Shaping an antibody Fv against a PepSY domain

A tryptophan on a beta strand was the landmark of this site, offering a broad aromatic surface in a neighborhood otherwise rich in arginines and acidic side chains. The target was a PepSY domain-containing protein from Bacillaceae, and the binder was an antibody Fv. All structures and changes in binding described here came from computation, not experiment.

Target sequence: MAWKKWLVGVAVGAAAVCAIRAASRPALLPPEKALAMAKQSLSGTRPIRGSWIQSAPERYEKNGLTYTVYRGGICRDDRDDEFWVNAYTGTIVDTKPL

Starting Fv: VH: EVKLHQSGAELVNPGASVKISCKAPGYSLLLGFIEWVKQRPGHGLEWIGEIFAFNGNTNYNEKFKDKATFTADTSSNTAYMQLSSLTSDDSAVYYCAKISARYWGQGTTVTVSS VL: DIELTQSPSSMYASLGERVTITCKASQDIDDSLNWFQQKPGKSPKTLIYHTDKLMDGVPSRFSGSGSGQDYSLIISSLEFEDMGIYYCLQYYSVVRTFGGGTKLELK

Modelled complex:
């Protein structure tokens, strides 16, 4: 559907369409936003007492797929969880309870 | 599993300070709070407070806010509790703990001589 | 602070007996309660977390129950190694508090 941007009457040829598609590649989420999305996705019945996220993205393999992720953690009063959140989409890739 | 290893016993003079360490081998301190607990014979167990090493945030039991100071060093994966202006009432076994005292260190005995 | 009152403060029991230790909170703590055992000269060992969840490596003769303000630790068949002091801990509030302990001695 990104092709609709080209249909807005812009005098943009096929190369410009490809350039607009390339320029629309997702950027890395800010770590703070990725943390907020991870906290929402991992919401449980008990309050989060603390959270952290590493600002440098890393590579993470799961089920034969490689992701660019932020590693972080969520602390509740009854459990701590480590997580890996997709640095582009903010979706949870993996978790590890402590 | 969480493993907590504390520094050794301390014999100290009244009015001095002491600093107790707690290491979590195999885990980053970033994986939650480190808690501190005091145990004296005849006085039961008292939760002193906790520190979140990622940002240094602390929660103190009000009873101990003028006695205990928490710090953490993520590069050495070590949490610390400093006890100041020691009196005989500070003679106790001190524990570090995690996840609402689910996991306990081995304890550090502090003896304040008179 | 949330007060925890343990009962009894001490008790004698025989091998094979069913033992029940209670912990009453001064307010509803929403199942936010752990049980731990401490033997003389040793550090605490958590047995039950979150009211009824057994820690890994703890024998199945230990169980926990309760809700609201009223909680129990149960040993279905007392064994020699179960001697020690049992404590409850609440973590509903930021400031954690402990029960006064129950000393369990073998007859």
């Amino acid at each position: 559907m990104a092709w609709k941007k080209w249909l807005v009457g812009v005098a943009v040829g096929a190369a410009a369409v490809c350039a607009i598609r390339a320029a629309s590649r997702p950027a890395l989420l800010p770590p703070e936003k990725a943390l907020a999305m991870a906290k929402q996705s991992l919401s449980g019945t008990r309050p989060i007492r603390g959270s952290w996220i590493q600002s440098a993205p890393e590579r993470y393999e799961k089920n034969g797929l490689t992701y660019t992720v932020y590693r972080g953690g969520i602390c509740r009063d009854d459990r701590d969880d480590e997580f890996w959140v997709n640095a582009y989409t903010g979706t949870i890739v993996d978790t590890k309870p402590l | 599993e969480v493993k907590l290893h504390q520094s050794g016993a301390e014999l100290v003079n009244p009015g001095a300070s002491v600093k107790i360490s707690c290491k979590a081998p195999g885990y980053s301190l970033l994986l939650g709070f480190i808690e501190w607990v005091k145990q004296r014979p005849g006085h039961g167990l008292e939760w002193i407070g906790e520190i979140f090493a990622f940002n240094g945030n602390t929660n103190y039991n009000e009873k101990f806010k003028d006695k205990a100071t928490f710090t953490a060093d993520t590069s050495s994966n070590t949490a610390y509790m400093q006890l100041s202006s020691l009196t005989s009432d500070d003679s106790a076994v001190y524990y570090c703990a995690k996840i609402s005292a689910r996991y306990w260190g081995q304890g550090t005995t502090v003896t304040v001589s008179s | 602070d949330i007060e925890l009152t343990q009962s009894p403060s001490s008790m004698y029991a025989s091998l094979g007996e069913r033992v029940t230790i209670t912990c009453k909170a001064s307010q509803d703590i929403d199942d936010s309660l752990n049980w731990f055992q401490q033997k003389p000269g040793k550090s605490p060992k958590t047995l039950i977390y979150h009211t009824d969840k057994l820690m890994d490596g703890v024998p199945s003769r230990f169980s926990g129950s309760g809700s609201g303000q009223d909680y129990s630790l149960i040993i279905s068949s007392l064994e020699f190694e179960d001697m020690g002091i049992y404590y409850c801990l609440q973590y509903y509030s930021v400031v954690r508090t402990f029960g006064g302990g129950t000393k369990l001695e073998l007859k």

Numbering runs sequentially along each chain, rather than following an antibody scheme. In the starting model, the heavy-chain CDR-H1 and CDR-H2 loops surrounded target Trp52, CDR-H3 lay along target Asp77 to Asp80, and the light chain reached target Arg46. Each variant was made from, and compared with, the best design so far, called the reference.

Heavy-chain L30S and F52Y together were predicted to destabilize the complex. Leu30 in CDR-H1 had rested against target Trp52 and hydrogen-bonded to it through the backbone, while Phe52 in CDR-H2 covered target Gly50 and Ser51. Both replacements added polarity at these packing sites, but the variant could not be placed reliably, and neither could be singled out.

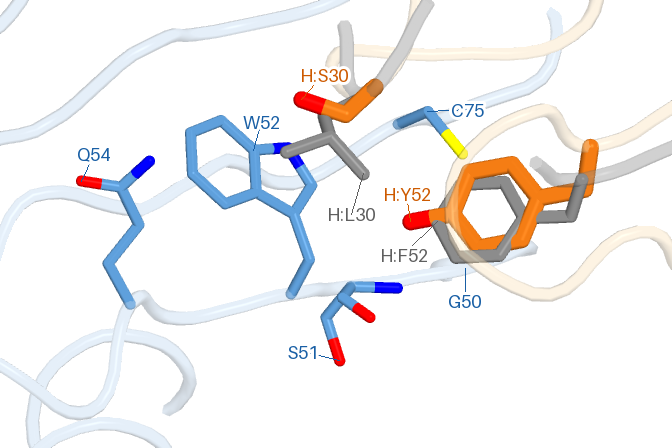
Heavy-chain L30S and F52Y near target Gly50, Ser51 and Trp52, with old side chains gray, new ones orange and target residues blue. Throughout, dashed lines are the polar contacts of just the one model drawn; the text goes by what most predictions agree on, which may be fewer bonds.

Pairing heavy-chain Y27H with G32M was expected to reduce affinity. In CDR-H1, Tyr27 had leaned on target Leu98, and Gly32 just grazed target Cys75 and Asp80. A smaller ring may have covered the leucine less well, or methionine may have lacked room, though the model was too uncertain to say.

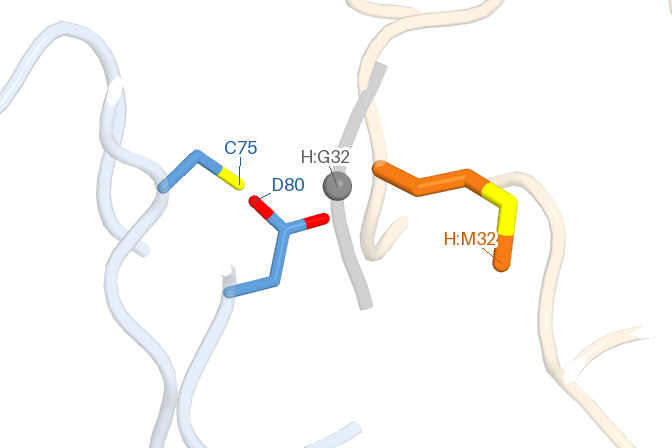
Heavy-chain G32M beside target Cys75 and Asp80.

Heavy-chain I99Y, in CDR-H3, was predicted to destabilize the complex. Isoleucine had fitted along target Asp78, Arg79 and Asp80, whereas tyrosine met Asp80 and Leu98. Heavy-chain Leu30 also lost its hold on target Trp52, and Leu31 left target Glu82, suggesting that the larger ring was awkward to accommodate.

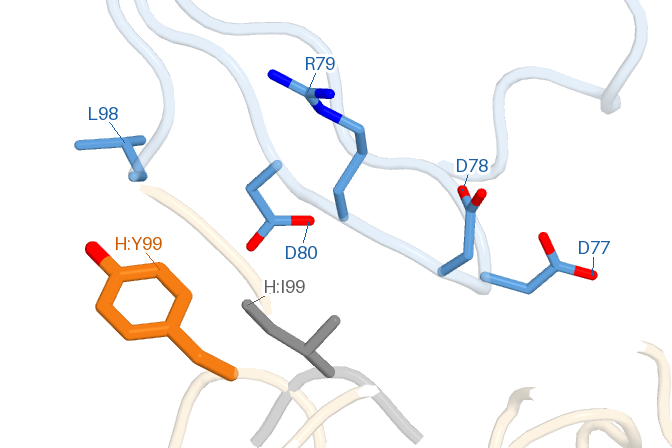
Heavy-chain I99Y with target Asp77 to Asp80 and Leu98.

With heavy-chain F33Q and S100Y, predicted affinity fell sharply. Phe33 in CDR-H1 had lain against target Arg49 and Cys75, and Ser100 in CDR-H3 had hydrogen-bonded to the backbone of target Asp77. Losing the ring or crowding the serine's position could each have been costly, but no dependable binding geometry emerged.

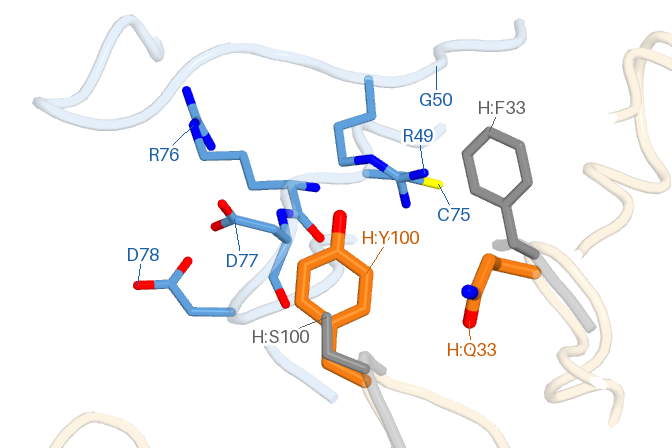
Heavy-chain F33Q and S100Y, laid onto the earlier design's pose, near target Arg49, Cys75 and Asp77.

Heavy-chain L31I with light-chain Y91K left expected affinity essentially unchanged. Leu31 in CDR-H1 had touched target Trp52 and Glu82; isoleucine kept Glu82 and exchanged the tryptophan for Asp80 and Leu98. In CDR-L3, lysine retained the tyrosine's contact with target Asp77 but not Asp78, and formed no salt bridge. Gains and losses may have balanced, and the starting design remained the reference.

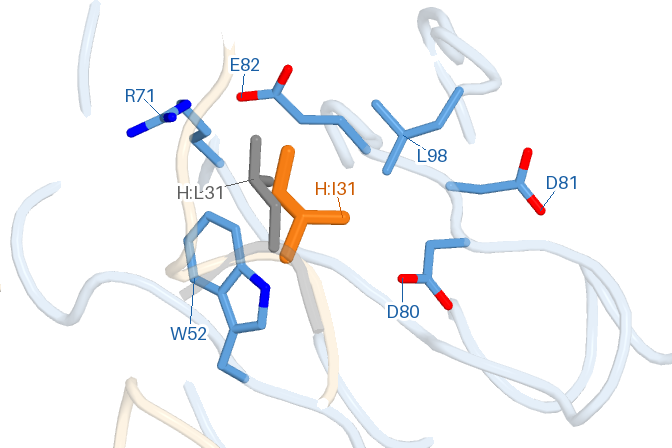
Heavy-chain L31I among target Trp52, Asp80, Glu82 and Leu98.

The combination of heavy-chain G32N and F52V was predicted to destabilize the complex severely. It put a side chain where glycine had approached target Cys75 and Asp80, and removed the flat ring covering target Gly50 and Ser51. With no trustworthy placement of the variant, crowding and lost coverage were both only possibilities.

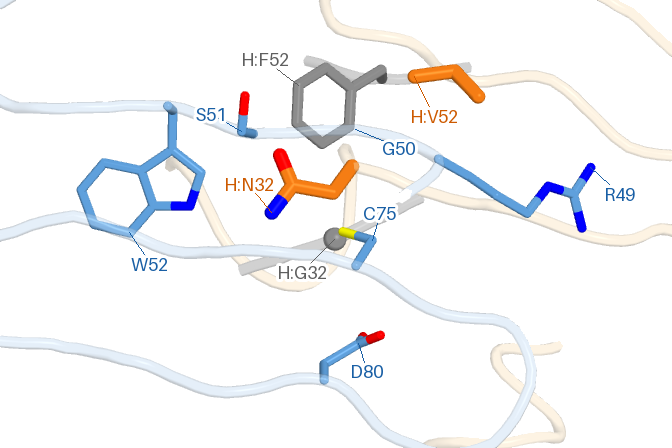
Heavy-chain G32N and F52V near target Gly50, Ser51, Cys75 and Asp80.

Heavy-chain L31F plus light-chain R96D was expected to reduce affinity. Arg96 in CDR-L3 had sat close to target Arg49, so reversing its charge might have relieved repulsion, although the target's aspartates were also nearby. Phenylalanine meanwhile added bulk where leucine had met target Trp52 and Glu82. The new contacts could not be resolved.

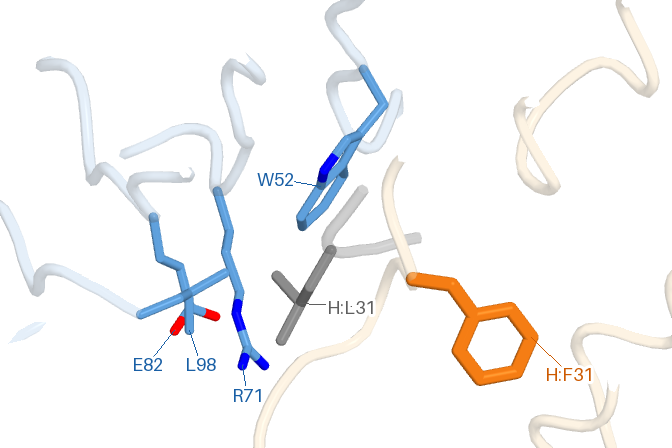
Heavy-chain L31F near target Trp52 and Glu82.

Heavy-chain L30P was predicted to stabilize the complex, and became the reference. Proline stayed against target Trp52, though the backbone hydrogen bond disappeared. Salt bridges formed between heavy-chain Lys98 and target Asp80 and between light-chain Arg96 and target Asp77, and light-chain His50 hydrogen-bonded to target Arg46. In exchange, heavy-chain Leu31 left target Trp52 and Glu82, and light-chain Asp30 lost its salt bridge to Arg46. Proline restricts the backbone and sits well on aromatic rings, so it may have settled CDR-H1 in a way that suited the wider interface.

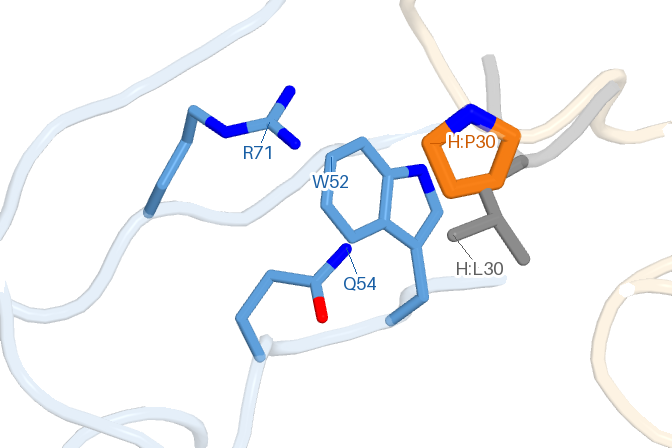
Heavy-chain L30P beside target Trp52, Gln54 and Arg71.

A large loss of affinity was expected for heavy-chain F33R. Where phenylalanine had covered target Arg49 and Cys75, arginine brought a like charge near Arg49, while bonding to the target's Arg76 backbone and Asp80. The Fv shifted, heavy-chain Phe52 left target Gly50 and Ser51, and heavy-chain Lys98 lost Asp80. The new salt bridge apparently just displaced an existing one.

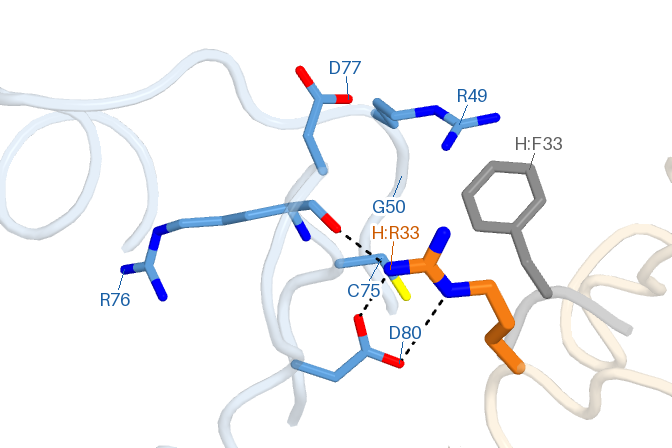
Heavy-chain F33R with target Arg49, Cys75, Arg76 and Asp80.

Heavy-chain F52W was predicted to destabilize the complex. The larger ring kept target Gly50 and Ser51 and also reached Cys75, while the hydrogen bond to target Arg46 passed from light-chain His50 to Ser32. These contacts did not explain the loss.

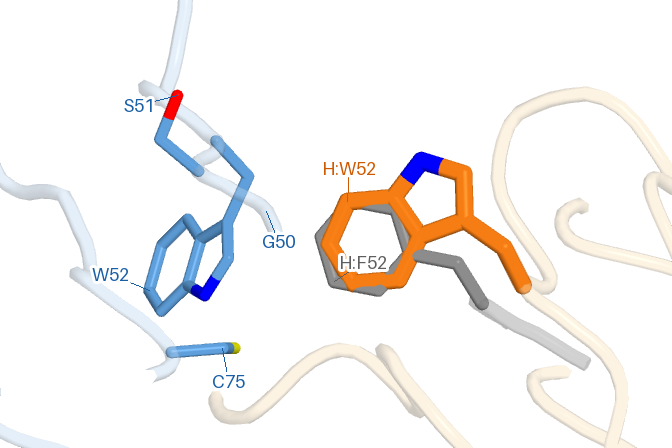
Heavy-chain F52W over target Gly50, Ser51 and Cys75.

Replacing heavy-chain Glu50 and light-chain His50, as E50A and H50E, was expected to reduce affinity greatly. Alanine could not maintain the CDR-H2 salt bridge to target Arg49, a plausible cost. Glutamate in CDR-L2 might have complemented target Arg46, the histidine's partner, but the modelled arrangement was too doubtful to separate the effects.

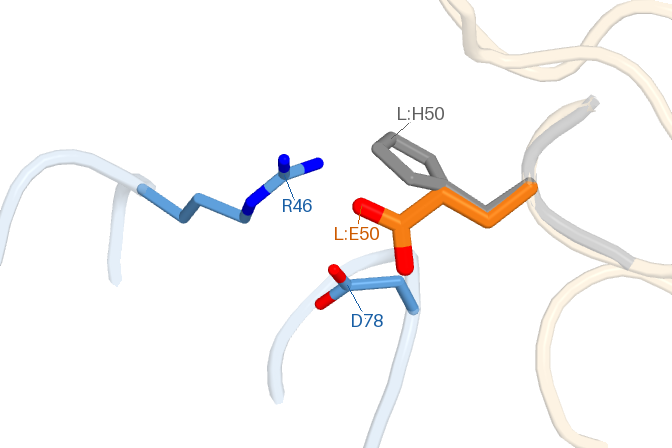
Light-chain H50E, laid onto the earlier design's pose, near target Arg46 and Asp78.

Heavy-chain S28P together with I99Y lowered predicted affinity. Ser28 in CDR-H1 had only brushed target Arg71, and proline met target Leu98 instead. Tyrosine this time kept the isoleucine's contacts with target Asp78 to Asp80. The contacts offered no clear cause, although I99Y had already been unfavorable alone.

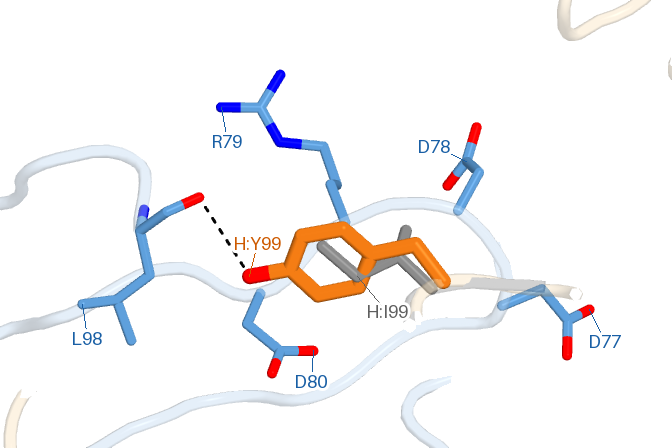
Heavy-chain I99Y along target Asp78, Arg79 and Asp80.

Heavy-chain L29P with light-chain H50P was expected to enhance affinity, and both were carried into the new reference. Leu29 in CDR-H1 had lain against target Glu82, whereas proline touched target Trp52 and Leu98, more natural partners for a nonpolar ring. The light-chain proline made no consistent target contact, but light-chain Ser32 took over the hydrogen bond to Arg46. Either replacement, or both, could have supplied the gain.

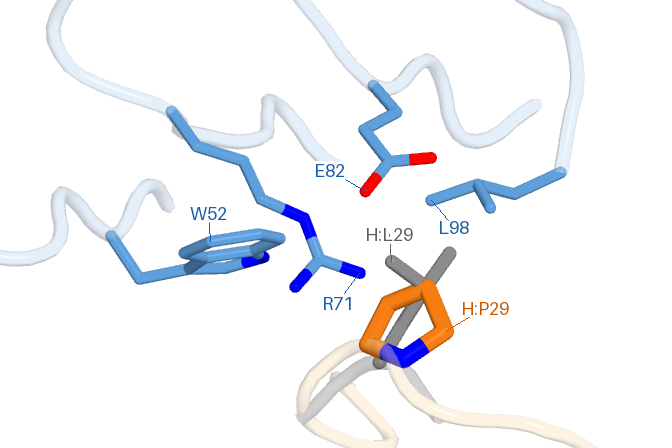
Heavy-chain L29P among target Trp52, Glu82 and Leu98.

On this reference, heavy-chain F33R was predicted to destabilize the complex strongly. Arginine again traded the ring's packing for bonds to the target's Asp80 and Arg76 backbone, with Arg49 uncomfortably close. The Fv moved, pulling heavy-chain Pro29 from target Leu98 and Phe52 from target Gly50 and Ser51. The phenylalanine at position 33 seemed to help set the whole orientation.

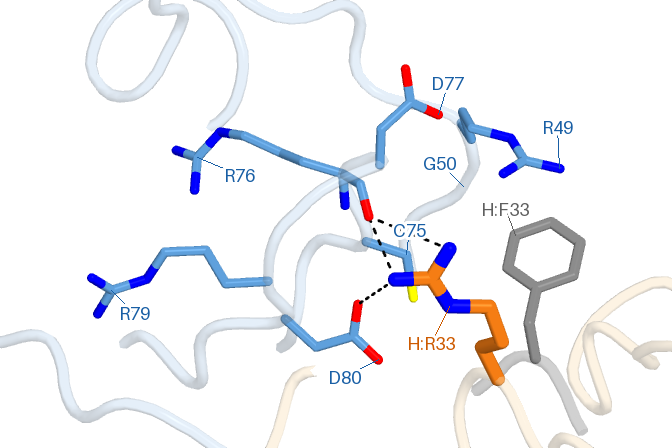
Heavy-chain F33R near target Arg49, Arg76 and Asp80.

Heavy-chain I99Y, alone in this background, was expected to reduce affinity substantially. Tyrosine touched target Asp78, Arg79 and Asp80 just as isoleucine had, so the identity of its neighbors did not account for the drop. Across backgrounds, the compact, branched side chain appeared to be the better fit.

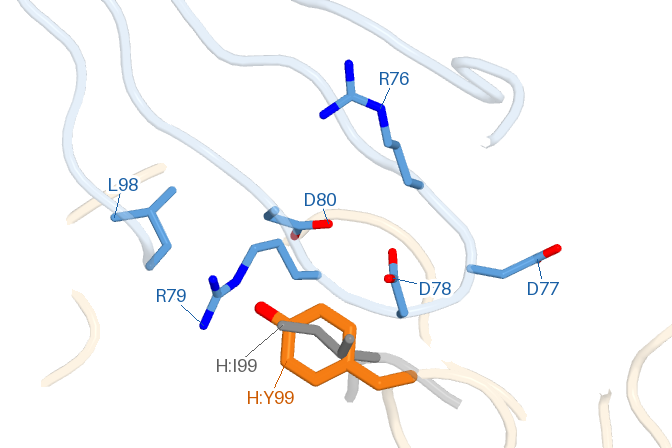
Heavy-chain I99Y beside target Arg76 to Asp80 and Leu98.

The heavy-chain replacements P29R and I99R were jointly predicted to destabilize the complex. Arg29 formed a salt bridge with target Glu82 but gave up Trp52 and approached the like-charged target Arg71. Arg99 kept the isoleucine's neighbors, adding a salt bridge to target Asp80 and a hydrogen bond to the target Leu98 backbone, while heavy-chain Tyr27 lost Leu98. The new polar bonds presumably did not repay the lost packing and the cost of desolvating charges.

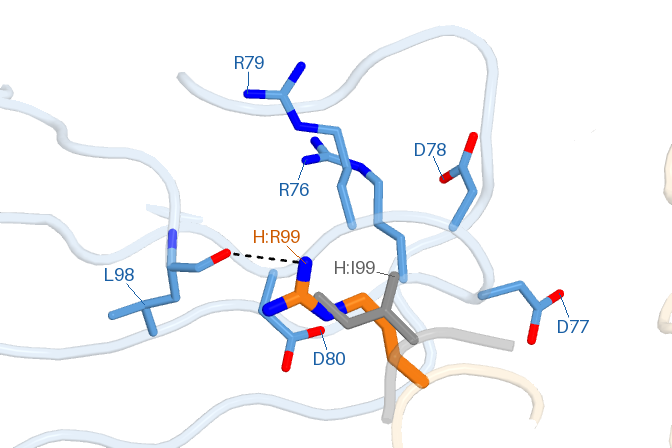
Heavy-chain I99R with target Asp78 to Asp80 and Leu98.

Expected affinity dropped steeply with heavy-chain F52S and light-chain Y91N. Phe52 had covered target Gly50, Ser51 and Cys75, and Tyr91 had lain against target Asp77 and Asp78. Small polar side chains probably could not replace that much aromatic surface, though the variant's position on the target was uncertain.

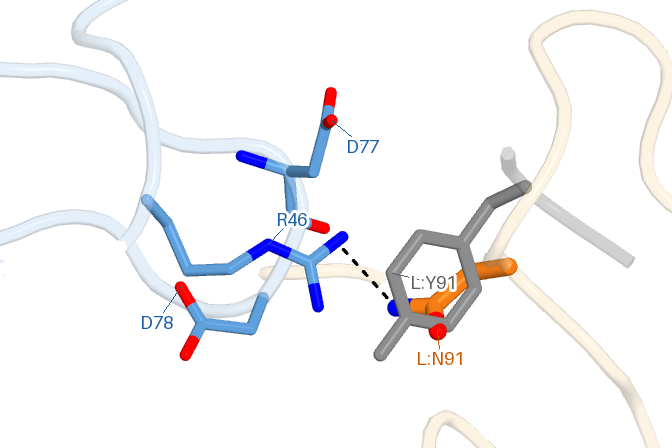
Light-chain Y91N near target Arg46, Asp77 and Asp78.

Heavy-chain L31H was predicted to destabilize the complex markedly. Leucine by now made only glancing contact with target Asp80, and histidine gained contact with target Trp52, so the contacts left the result unexplained. An aliphatic side chain may have supported the loop better than a ring, consistent with the earlier isoleucine and phenylalanine variants.

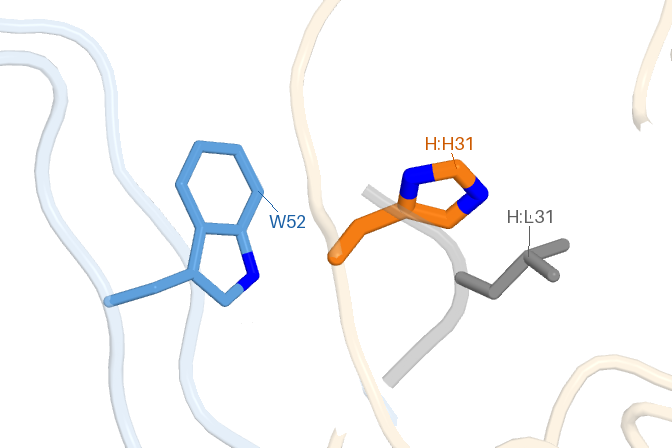
Heavy-chain L31H beside target Trp52.

The best design overall carried heavy-chain L29P and L30P and light-chain H50P. It was expected to have much higher affinity than the starting Fv, although its modelled interface was only moderately certain.

Final Fv: VH: EVKLHQSGAELVNPGASVKISCKAPGYSPPLGFIEWVKQRPGHGLEWIGEIFAFNGNTNYNEKFKDKATFTADTSSNTAYMQLSSLTSDDSAVYYCAKISARYWGQGTTVTVSS VL: DIELTQSPSSMYASLGERVTITCKASQDIDDSLNWFQQKPGKSPKTLIYPTDKLMDGVPSRFSGSGSGQDYSLIISSLEFEDMGIYYCLQYYSVVRTFGGGTKLELK

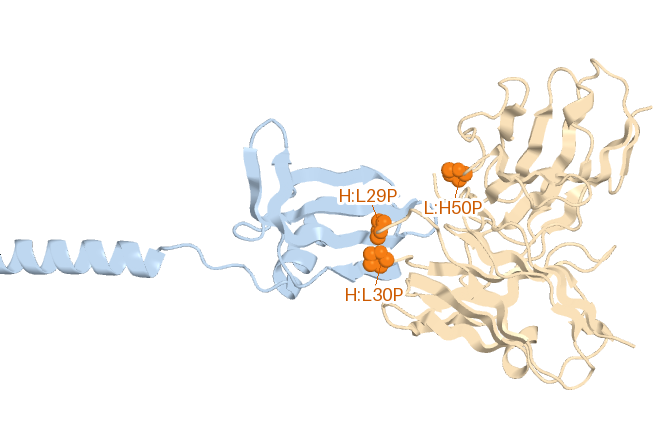
The final complex, with the target pale blue, the binder pale orange and side chains that differ from the start as orange spheres.

The predictions favored compact, nonpolar coverage of target Trp52 and Leu98, supplied by heavy-chain Pro29 and Pro30 with Tyr27 and Phe54 alongside. Proline at position 30 was the only gain tied to a single replacement. They also favored phenylalanine at heavy-chain positions 33 and 52, covering target Arg49 to Ser51 and Cys75, isoleucine at 99 along target Asp78 to Asp80, and an aliphatic residue at 31.

Around this packing, the preferred model paired heavy-chain Glu50 with target Arg49, heavy-chain Lys98 with target Asp80 and light-chain Arg96 with target Asp77. Heavy-chain Ser100 and Arg102 hydrogen-bonded to the backbone of target Asp77 and Asp78, light-chain Tyr91 lay against those residues, and light-chain Asp30 and Ser32 held target Arg46. None of these binder positions was tested alone.

The changes to avoid, on these predictions, were arginine at heavy-chain position 33, histidine at 31, larger side chains at 52 or 99 and, less certainly, small ones at 52 or any replacement of Gly32. Despite the site's many charges, an added salt bridge was no advantage when it came at the expense of a well-fitted nonpolar side chain.